Editing an antibody against a strand and loop of a DUF3861 protein

A site made of short strands and a loop poses an awkward chemical problem. Its main-chain amides and carbonyls need precisely placed partners, while charged, polar and greasy side chains sit only a few residues apart. This was the surface facing an antibody Fv on the DUF3861 domain-containing protein from Rheinheimera sp. All structures and effects on binding described here were computed, not measured at the bench.

Target: MQHHYRVQLQKLDDSAAVLQFDCQNHDDIFAILARSQGKLKLTETEHQALIVGLKLFSEVMMQHRKEELFKEFQPHFKQFIGHLKRTVRGSGPEVSE

Starting Fv: VH: QVQLRESGPGLVKPSQTLSLTCTVSGDSVTNDKYAWNWIRQRPGRGLEWIGYINSLGITNYNPSLRSRIAISLETAKNQLSLRLSSVSAADTAIYYCARTRGRKIGGDPYLSIDFWGQGTLVTVSS VL: DIQMTQSPSSLSASVGDRVTITCRASHNIDSSLNWYQQKPGKAPKLLIYAASNLQSGVPSRFSGSGSRTDFTLTISSLQPEDFAAYYCQQSLLFPWTFGQGTRLEIK

Numbering runs sequentially along each chain, and residues without a heavy-chain or light-chain label belong to the target. The site comprised strand residues Arg6, Gln8, Gln10 and Val18 to Gln20, plus the loop from Lys11 to Ala17. At the start, the heavy chain held the loop and reached the following strand, while the light chain met Gln8, Val18 and Gln20. Each mutant was built on, and compared with, the best design so far, called the template.

The first edit, heavy-chain Ala35 to Trp in CDR-H1, was predicted to be strongly deleterious. The alanine had only grazed Ala16, and the mutant could not be placed on the target with confidence. There was probably no room for an indole at this position.

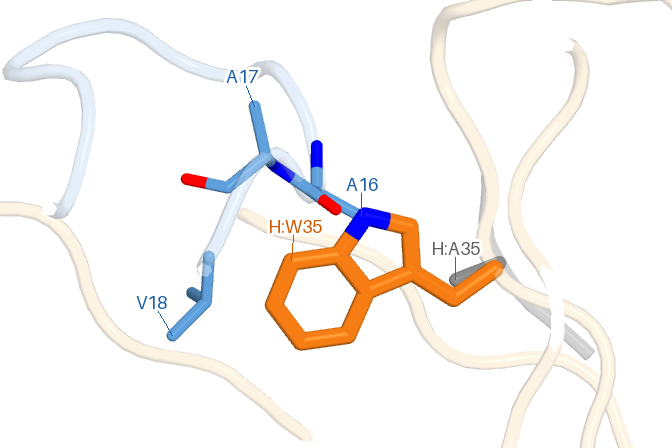
Heavy-chain Ala35 to Trp, laid onto the earlier design's pose near Ala16, Ala17 and Val18, with the old side chain gray, the new one orange and target residues blue. Only one of the repeated predictions is pictured each time, with dashes for its possible hydrogen bonds; the description keeps to bonds found in a majority of the models.

Heavy-chain Leu56 to Tyr and Lys104 to Asn together were predicted to be beneficial. In CDR-H2, the leucine had made no steady contact, whereas the tyrosine hydrogen-bonded to Lys11 and lay against Ala17. In CDR-H3, the lysine had bonded to the Leu12 backbone and rested on Asp13; the asparagine rested on Leu12 and bonded to Asp14 through its own backbone. Heavy-chain Asp32 also gained a salt bridge with Lys11 and hydrogen bonds to Ser15. The loop seemed better held, though neither edit could take sole credit. Both entered the template.

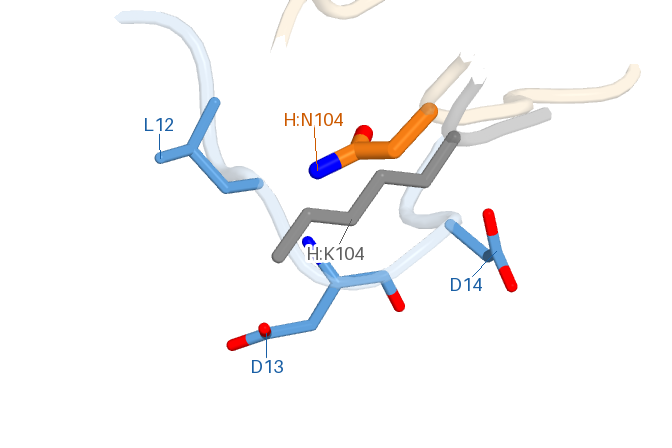
Heavy-chain Lys104 to Asn, with Leu12, Asp13 and Asp14.

Pairing heavy-chain Tyr34 to Arg with light-chain Leu92 to Phe was predicted to be strongly deleterious. Locally, little changed: the arginine brushed Ala16 as the tyrosine had, and the phenylalanine kept the main-chain bond to Gln8. However, heavy-chain Asp32 lost its salt bridge with Lys11 and hydrogen bonds to Ser15 and Ala16. The damage therefore looked indirect, perhaps through a shift in CDR-H1.

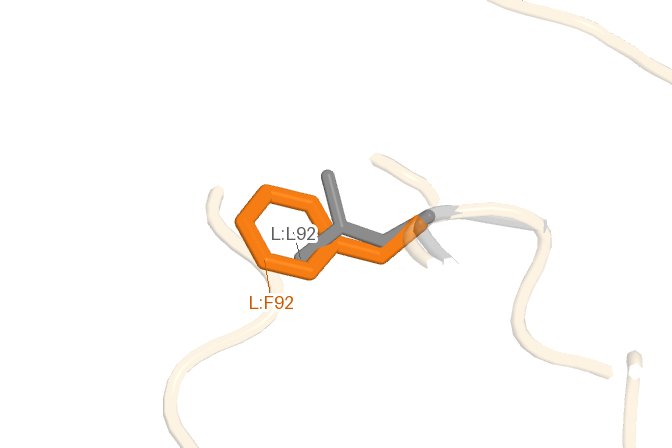
Light-chain Leu92 to Phe, with no target residue close enough to be drawn.

Heavy-chain Asn60 to Asp was also predicted to be strongly deleterious, and no reliable pose emerged. This CDR-H2 asparagine made only glancing contact with Gln20 in the template, but had bonded to the backbone of Val18 and Gln20 in the starting design. Aspartate is similar in size but has no side-chain donor, so it may have set a negative charge against the strand's carbonyls.

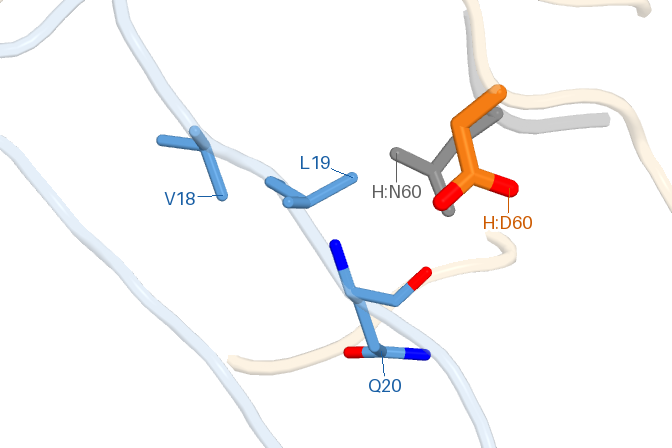
Heavy-chain Asn60 to Asp, beside Val18, Leu19 and Gln20.

In CDR-L3, light-chain Leu92 to Met with Leu93 to Gly was predicted to be deleterious. The methionine kept the backbone bond to Gln8, and the glycine, like the leucine before it, only skimmed Gln8 and Gln20. Across the interface, heavy-chain Asn54 lost its bond to the Val18 backbone. Glycine may have loosened CDR-L3, but the edits were not tested separately.

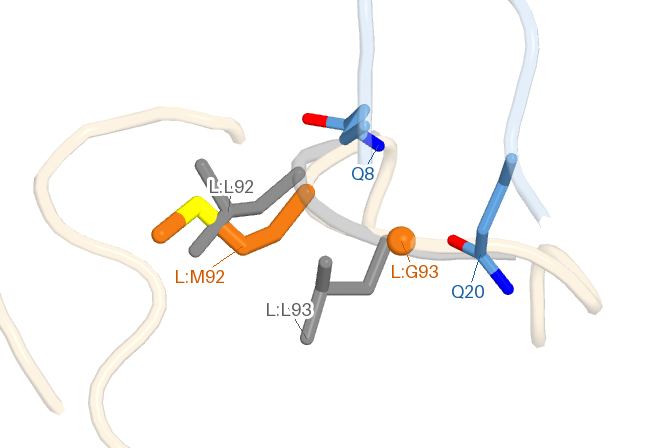
Light-chain Leu92 to Met and Leu93 to Gly, with Gln8 and Gln20.

For light-chain Ser52 to Asp, in CDR-L2, the predicted effect was beneficial. Neither residue made steady contact with the target, so the contacts did not explain the gain. The aspartate was carried forward in the template.

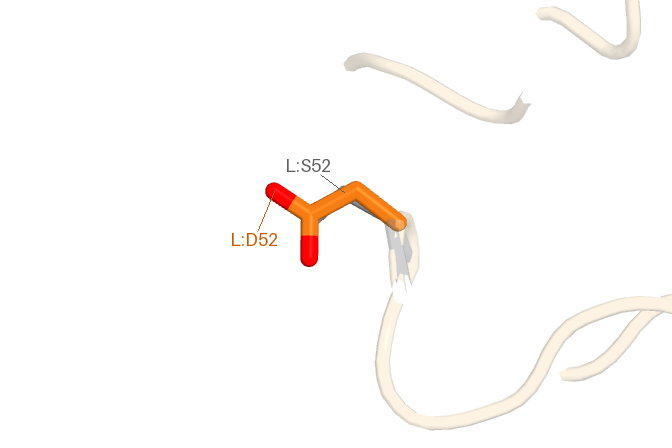
Light-chain Ser52 to Asp, with no target residue within drawing range.

The mutant carrying heavy-chain Asn54 to Trp and light-chain Leu92 to His was predicted to be strongly deleterious. Tryptophan lay against Ala17 just as asparagine had, but the histidine lost the backbone bond to Gln8. Heavy-chain Asp32 also gave up its bonds to Lys11, Ser15 and Ala16. New contacts formed, from heavy-chain Lys33 and Thr100 to Ala16 and from heavy-chain Asn60 to Val18, suggesting that the target had slipped into a less favorable seat.

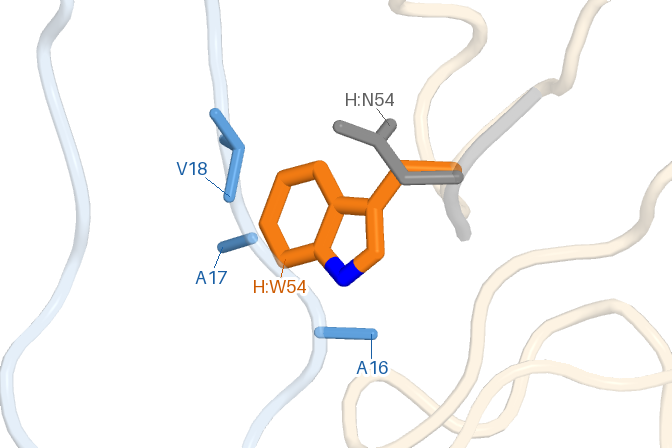
Heavy-chain Asn54 to Trp, near Ala16, Ala17 and Val18.

Heavy-chain Lys33 to Leu plus Asn104 to Phe was predicted to be deleterious. The lysine had only brushed Asp14, Ser15 and Ala16, while the leucine pressed against Asp14. The asparagine had been resting on Asp13; the phenylalanine spread across Leu12, Asp13 and Asp14 and kept the backbone bond to Asp14. Contact increased, but covering carboxylates with hydrocarbon strips away water without replacing its hydrogen bonds, a plausible reason for the loss.

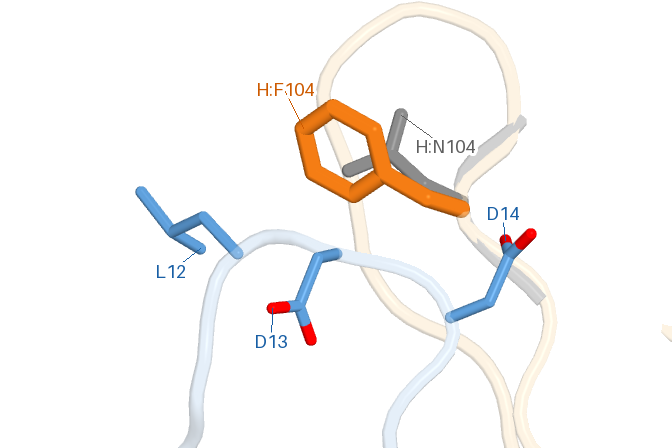
Heavy-chain Asn104 to Phe, alongside Leu12, Asp13 and Asp14.

Combining heavy-chain Asp32 to Asn with Gly102 to Arg was predicted to be strongly deleterious, leaving no dependable pose. The aspartate had formed the salt bridge with Lys11 and bonded to Ser15 and Ala16, while the CDR-H3 glycine sat lightly against Asp14, Ser15 and Ala16. Either losing the charge or crowding the loop with arginine could have been responsible.

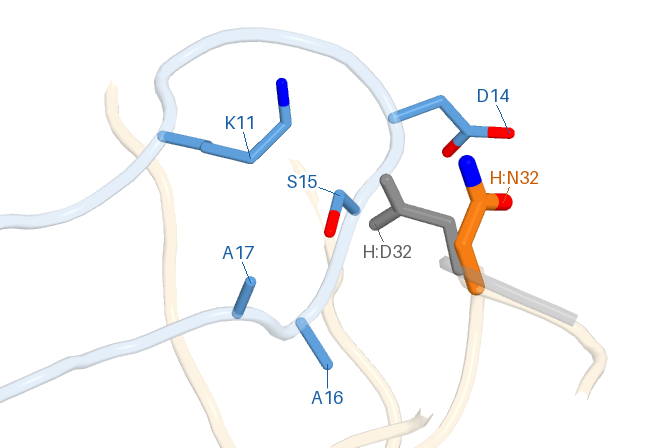
Heavy-chain Asp32 to Asn, with Lys11, Asp14, Ser15, Ala16 and Ala17.

A strongly deleterious effect was likewise predicted for heavy-chain Asp32 to Lys with Pro109 to Val, and the pose was again uncertain. The proline, in CDR-H3, had rested on Gln10 and Leu12. Replacing the partner of Lys11 with a like charge was the more obvious suspect, although this mutant could not separate the two edits.

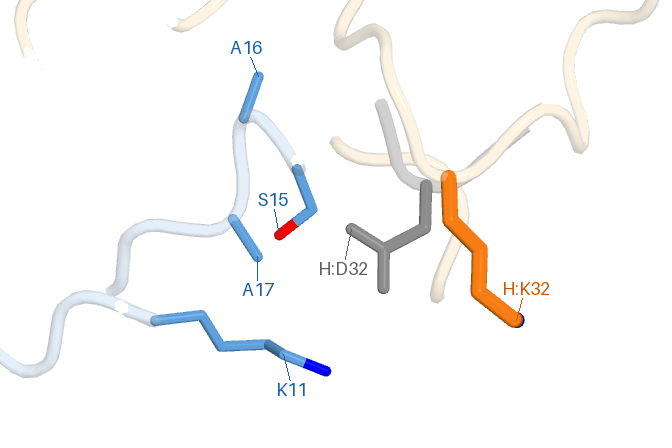
Heavy-chain Asp32 to Lys, near Lys11, Ser15, Ala16 and Ala17.

Heavy-chain Pro109 to Thr with light-chain Asp30 to Arg was predicted to be beneficial. The threonine kept the proline's contact with Leu12, bonded to Gln10 through its own backbone, and added a bond to the Asp13 backbone. Unlike proline, it has both a main-chain NH and a hydroxyl to offer. The CDR-L1 position made no steady contact before or after, so threonine was the likelier contributor, though it was not tested alone. Both edits joined the template.

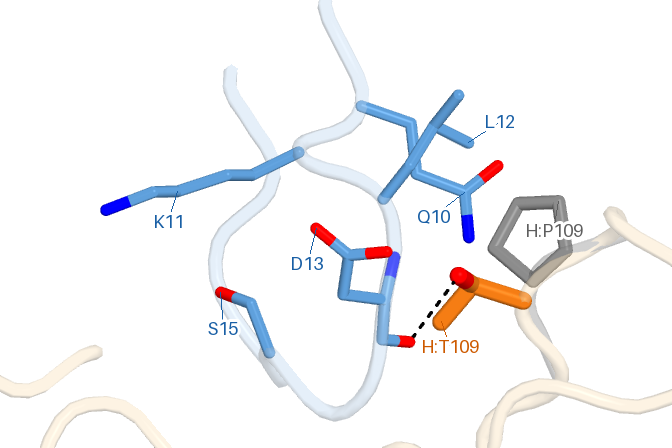
Heavy-chain Pro109 to Thr, with Gln10, Lys11, Leu12, Asp13 and Ser15.

On its own, heavy-chain Tyr52 to Ala was predicted to be deleterious. This CDR-H2 tyrosine had hydrogen-bonded to the backbone of Ala16 and Val18, whereas the alanine made no lasting contact. Heavy-chain Asn60 picked up a bond to Val18, which apparently did not replace a hydroxyl held out to the junction of loop and strand.

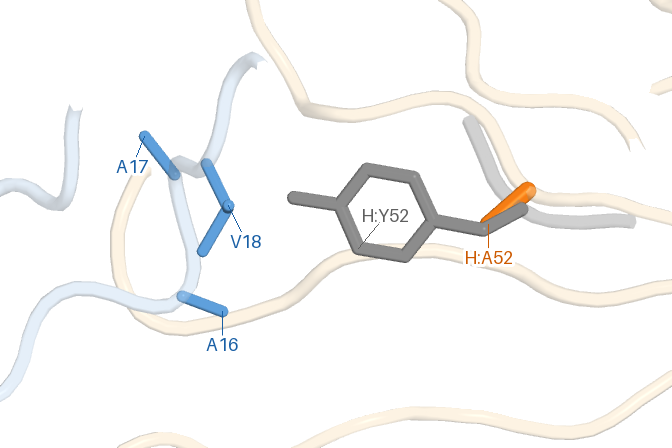
Heavy-chain Tyr52 to Ala, beside Ala16, Ala17 and Val18.

Changing heavy-chain Tyr56 to Arg was predicted to be strongly deleterious. The tyrosine's bond to Lys11 and its packing on Ala17 both disappeared, and heavy-chain Asn54 lost Ala17 too, although heavy-chain Asn60 again bonded to Val18. A tyrosine hydroxyl can accept a hydrogen bond from lysine, while arginine would be expected to repel it.

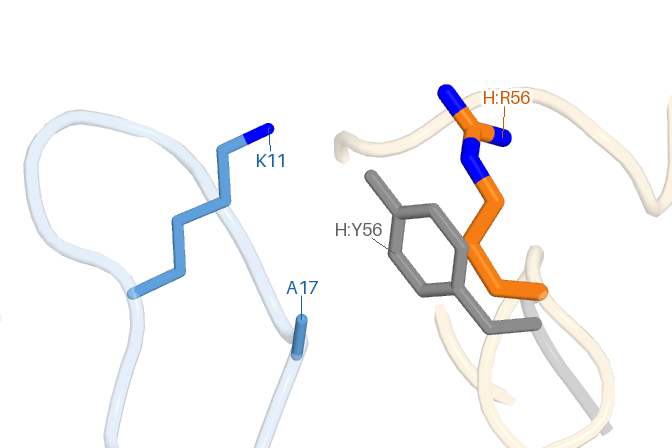
Heavy-chain Tyr56 to Arg, with Lys11 and Ala17.

Heavy-chain Lys33 to Glu together with Gly102 to Arg was predicted to be strongly deleterious. Both original residues had lain lightly against Asp14, Ser15 and Ala16, and the mutant found no convincing pose. Glutamate may have been repelled by Asp14, and arginine may have been too large for the glycine's place.

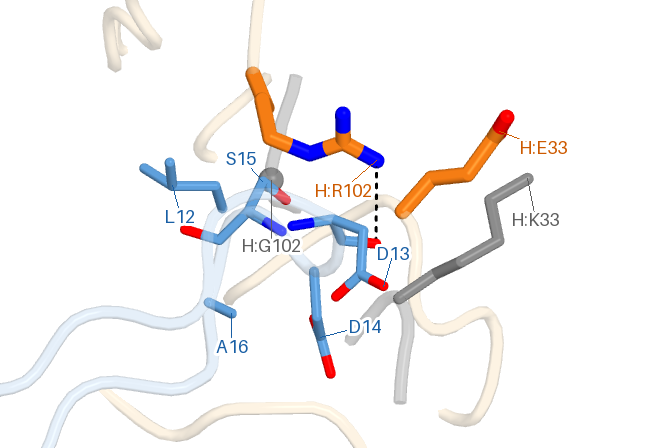
Heavy-chain Gly102 to Arg and Lys33 to Glu, along the target stretch from Leu12 to Ala16.

The prediction for heavy-chain Tyr52 to Trp with Gly102 to Arg was strongly deleterious as well, with no trustworthy pose. Tryptophan lacks the hydroxyl with which tyrosine could reach the backbone of Ala16 and Val18. Every mutant so far with arginine at heavy-chain 102 had lost its pose, which hinted at a space problem, but each also carried another suspect edit.

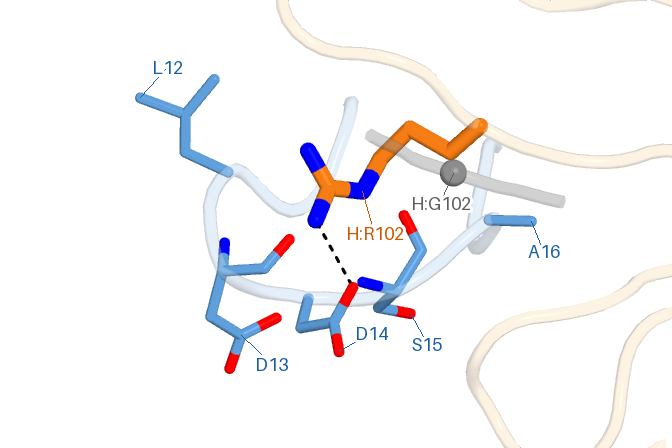
Heavy-chain Gly102 to Arg, next to Leu12, Asp13, Asp14, Ser15 and Ala16.

As a single edit, heavy-chain Asp32 to Lys was predicted to be strongly deleterious. The aspartate's salt bridge with Lys11 and bonds to Ser15 and Ala16 gave way to faint contact with those last two residues. Heavy-chain Asn54 left Ala17, while heavy-chain Asn104 and Thr109 gained bonds to the Leu12 backbone. This edit was thus enough to cause a large loss by itself, consistent with Lys11 needing an acidic partner.

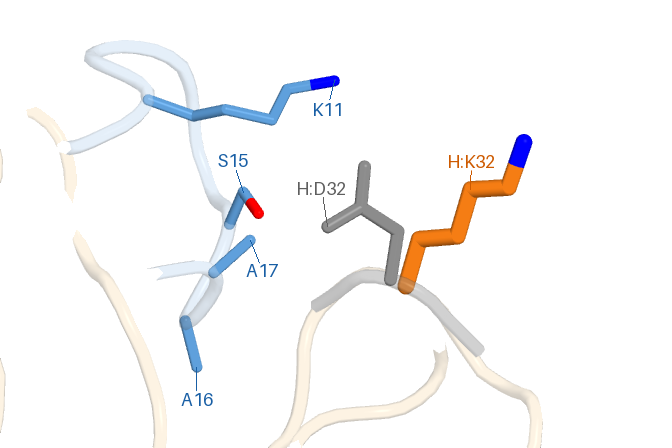
Heavy-chain Asp32 to Lys, shown with Lys11, Ser15, Ala16 and Ala17.

Light-chain Phe94 to Val, in CDR-L3, was predicted to be strongly deleterious. The valine kept both the packing and the backbone bond at Gln20 but no longer covered Val18. Heavy-chain Tyr52 also lost its bonds to Ala16 and Val18, and new contacts from heavy-chain Lys33 to Asp14 and heavy-chain Asn60 to Val18 did not compensate. The ring probably both buried Val18 and steadied the strand against the heavy chain.

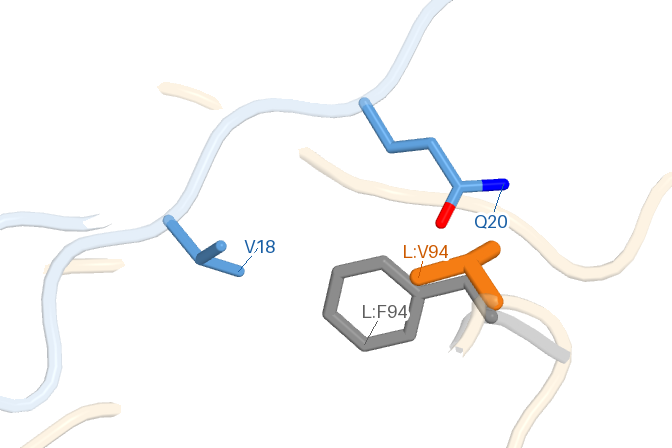
Light-chain Phe94 to Val, with Val18 and Gln20.

The best design carried heavy-chain Leu56 to Tyr, Lys104 to Asn and Pro109 to Thr, with light-chain Asp30 to Arg and Ser52 to Asp. It was predicted to be far better than the start, though confidence in its modelled interface was only moderate.

Final Fv: VH: QVQLRESGPGLVKPSQTLSLTCTVSGDSVTNDKYAWNWIRQRPGRGLEWIGYINSYGITNYNPSLRSRIAISLETAKNQLSLRLSSVSAADTAIYYCARTRGRNIGGDTYLSIDFWGQGTLVTVSS VL: DIQMTQSPSSLSASVGDRVTITCRASHNIRSSLNWYQQKPGKAPKLLIYAADNLQSGVPSRFSGSGSRTDFTLTISSLQPEDFAAYYCQQSLLFPWTFGQGTRLEIK

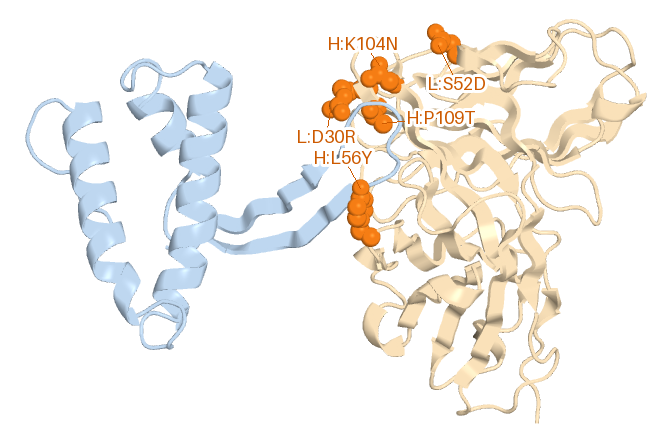
The whole final complex, with the target pale blue, the binder pale orange and side chains that differ from the start as orange spheres.

The predictions favored meeting Lys11 with an acid at heavy-chain 32 and a tyrosine at heavy-chain 56, which also covered Ala17. Along the following strand, they favored heavy-chain Tyr52 and Asn60 as neutral partners for the backbone, and the aromatic ring of light-chain Phe94 over Val18 and Gln20. Small polar residues at heavy-chain 104 and 109 appeared to suit the stretch from Gln10 to Asp14, though that evidence came from paired edits. Heavy-chain Asn54, Ile58 and Leu111 met Ala17, Leu19 and Ala16 respectively, and light-chain Leu92 bonded to Gln8 through its backbone.

The clearest things to avoid, by these predictions, were positive charge facing Lys11, an acid at heavy-chain 60, bulk at heavy-chain 35, and small aliphatic replacements for heavy-chain Tyr52 or light-chain Phe94. Less certainly, they argued for keeping glycine at heavy-chain 102 and keeping greasy side chains off Asp13 and Asp14.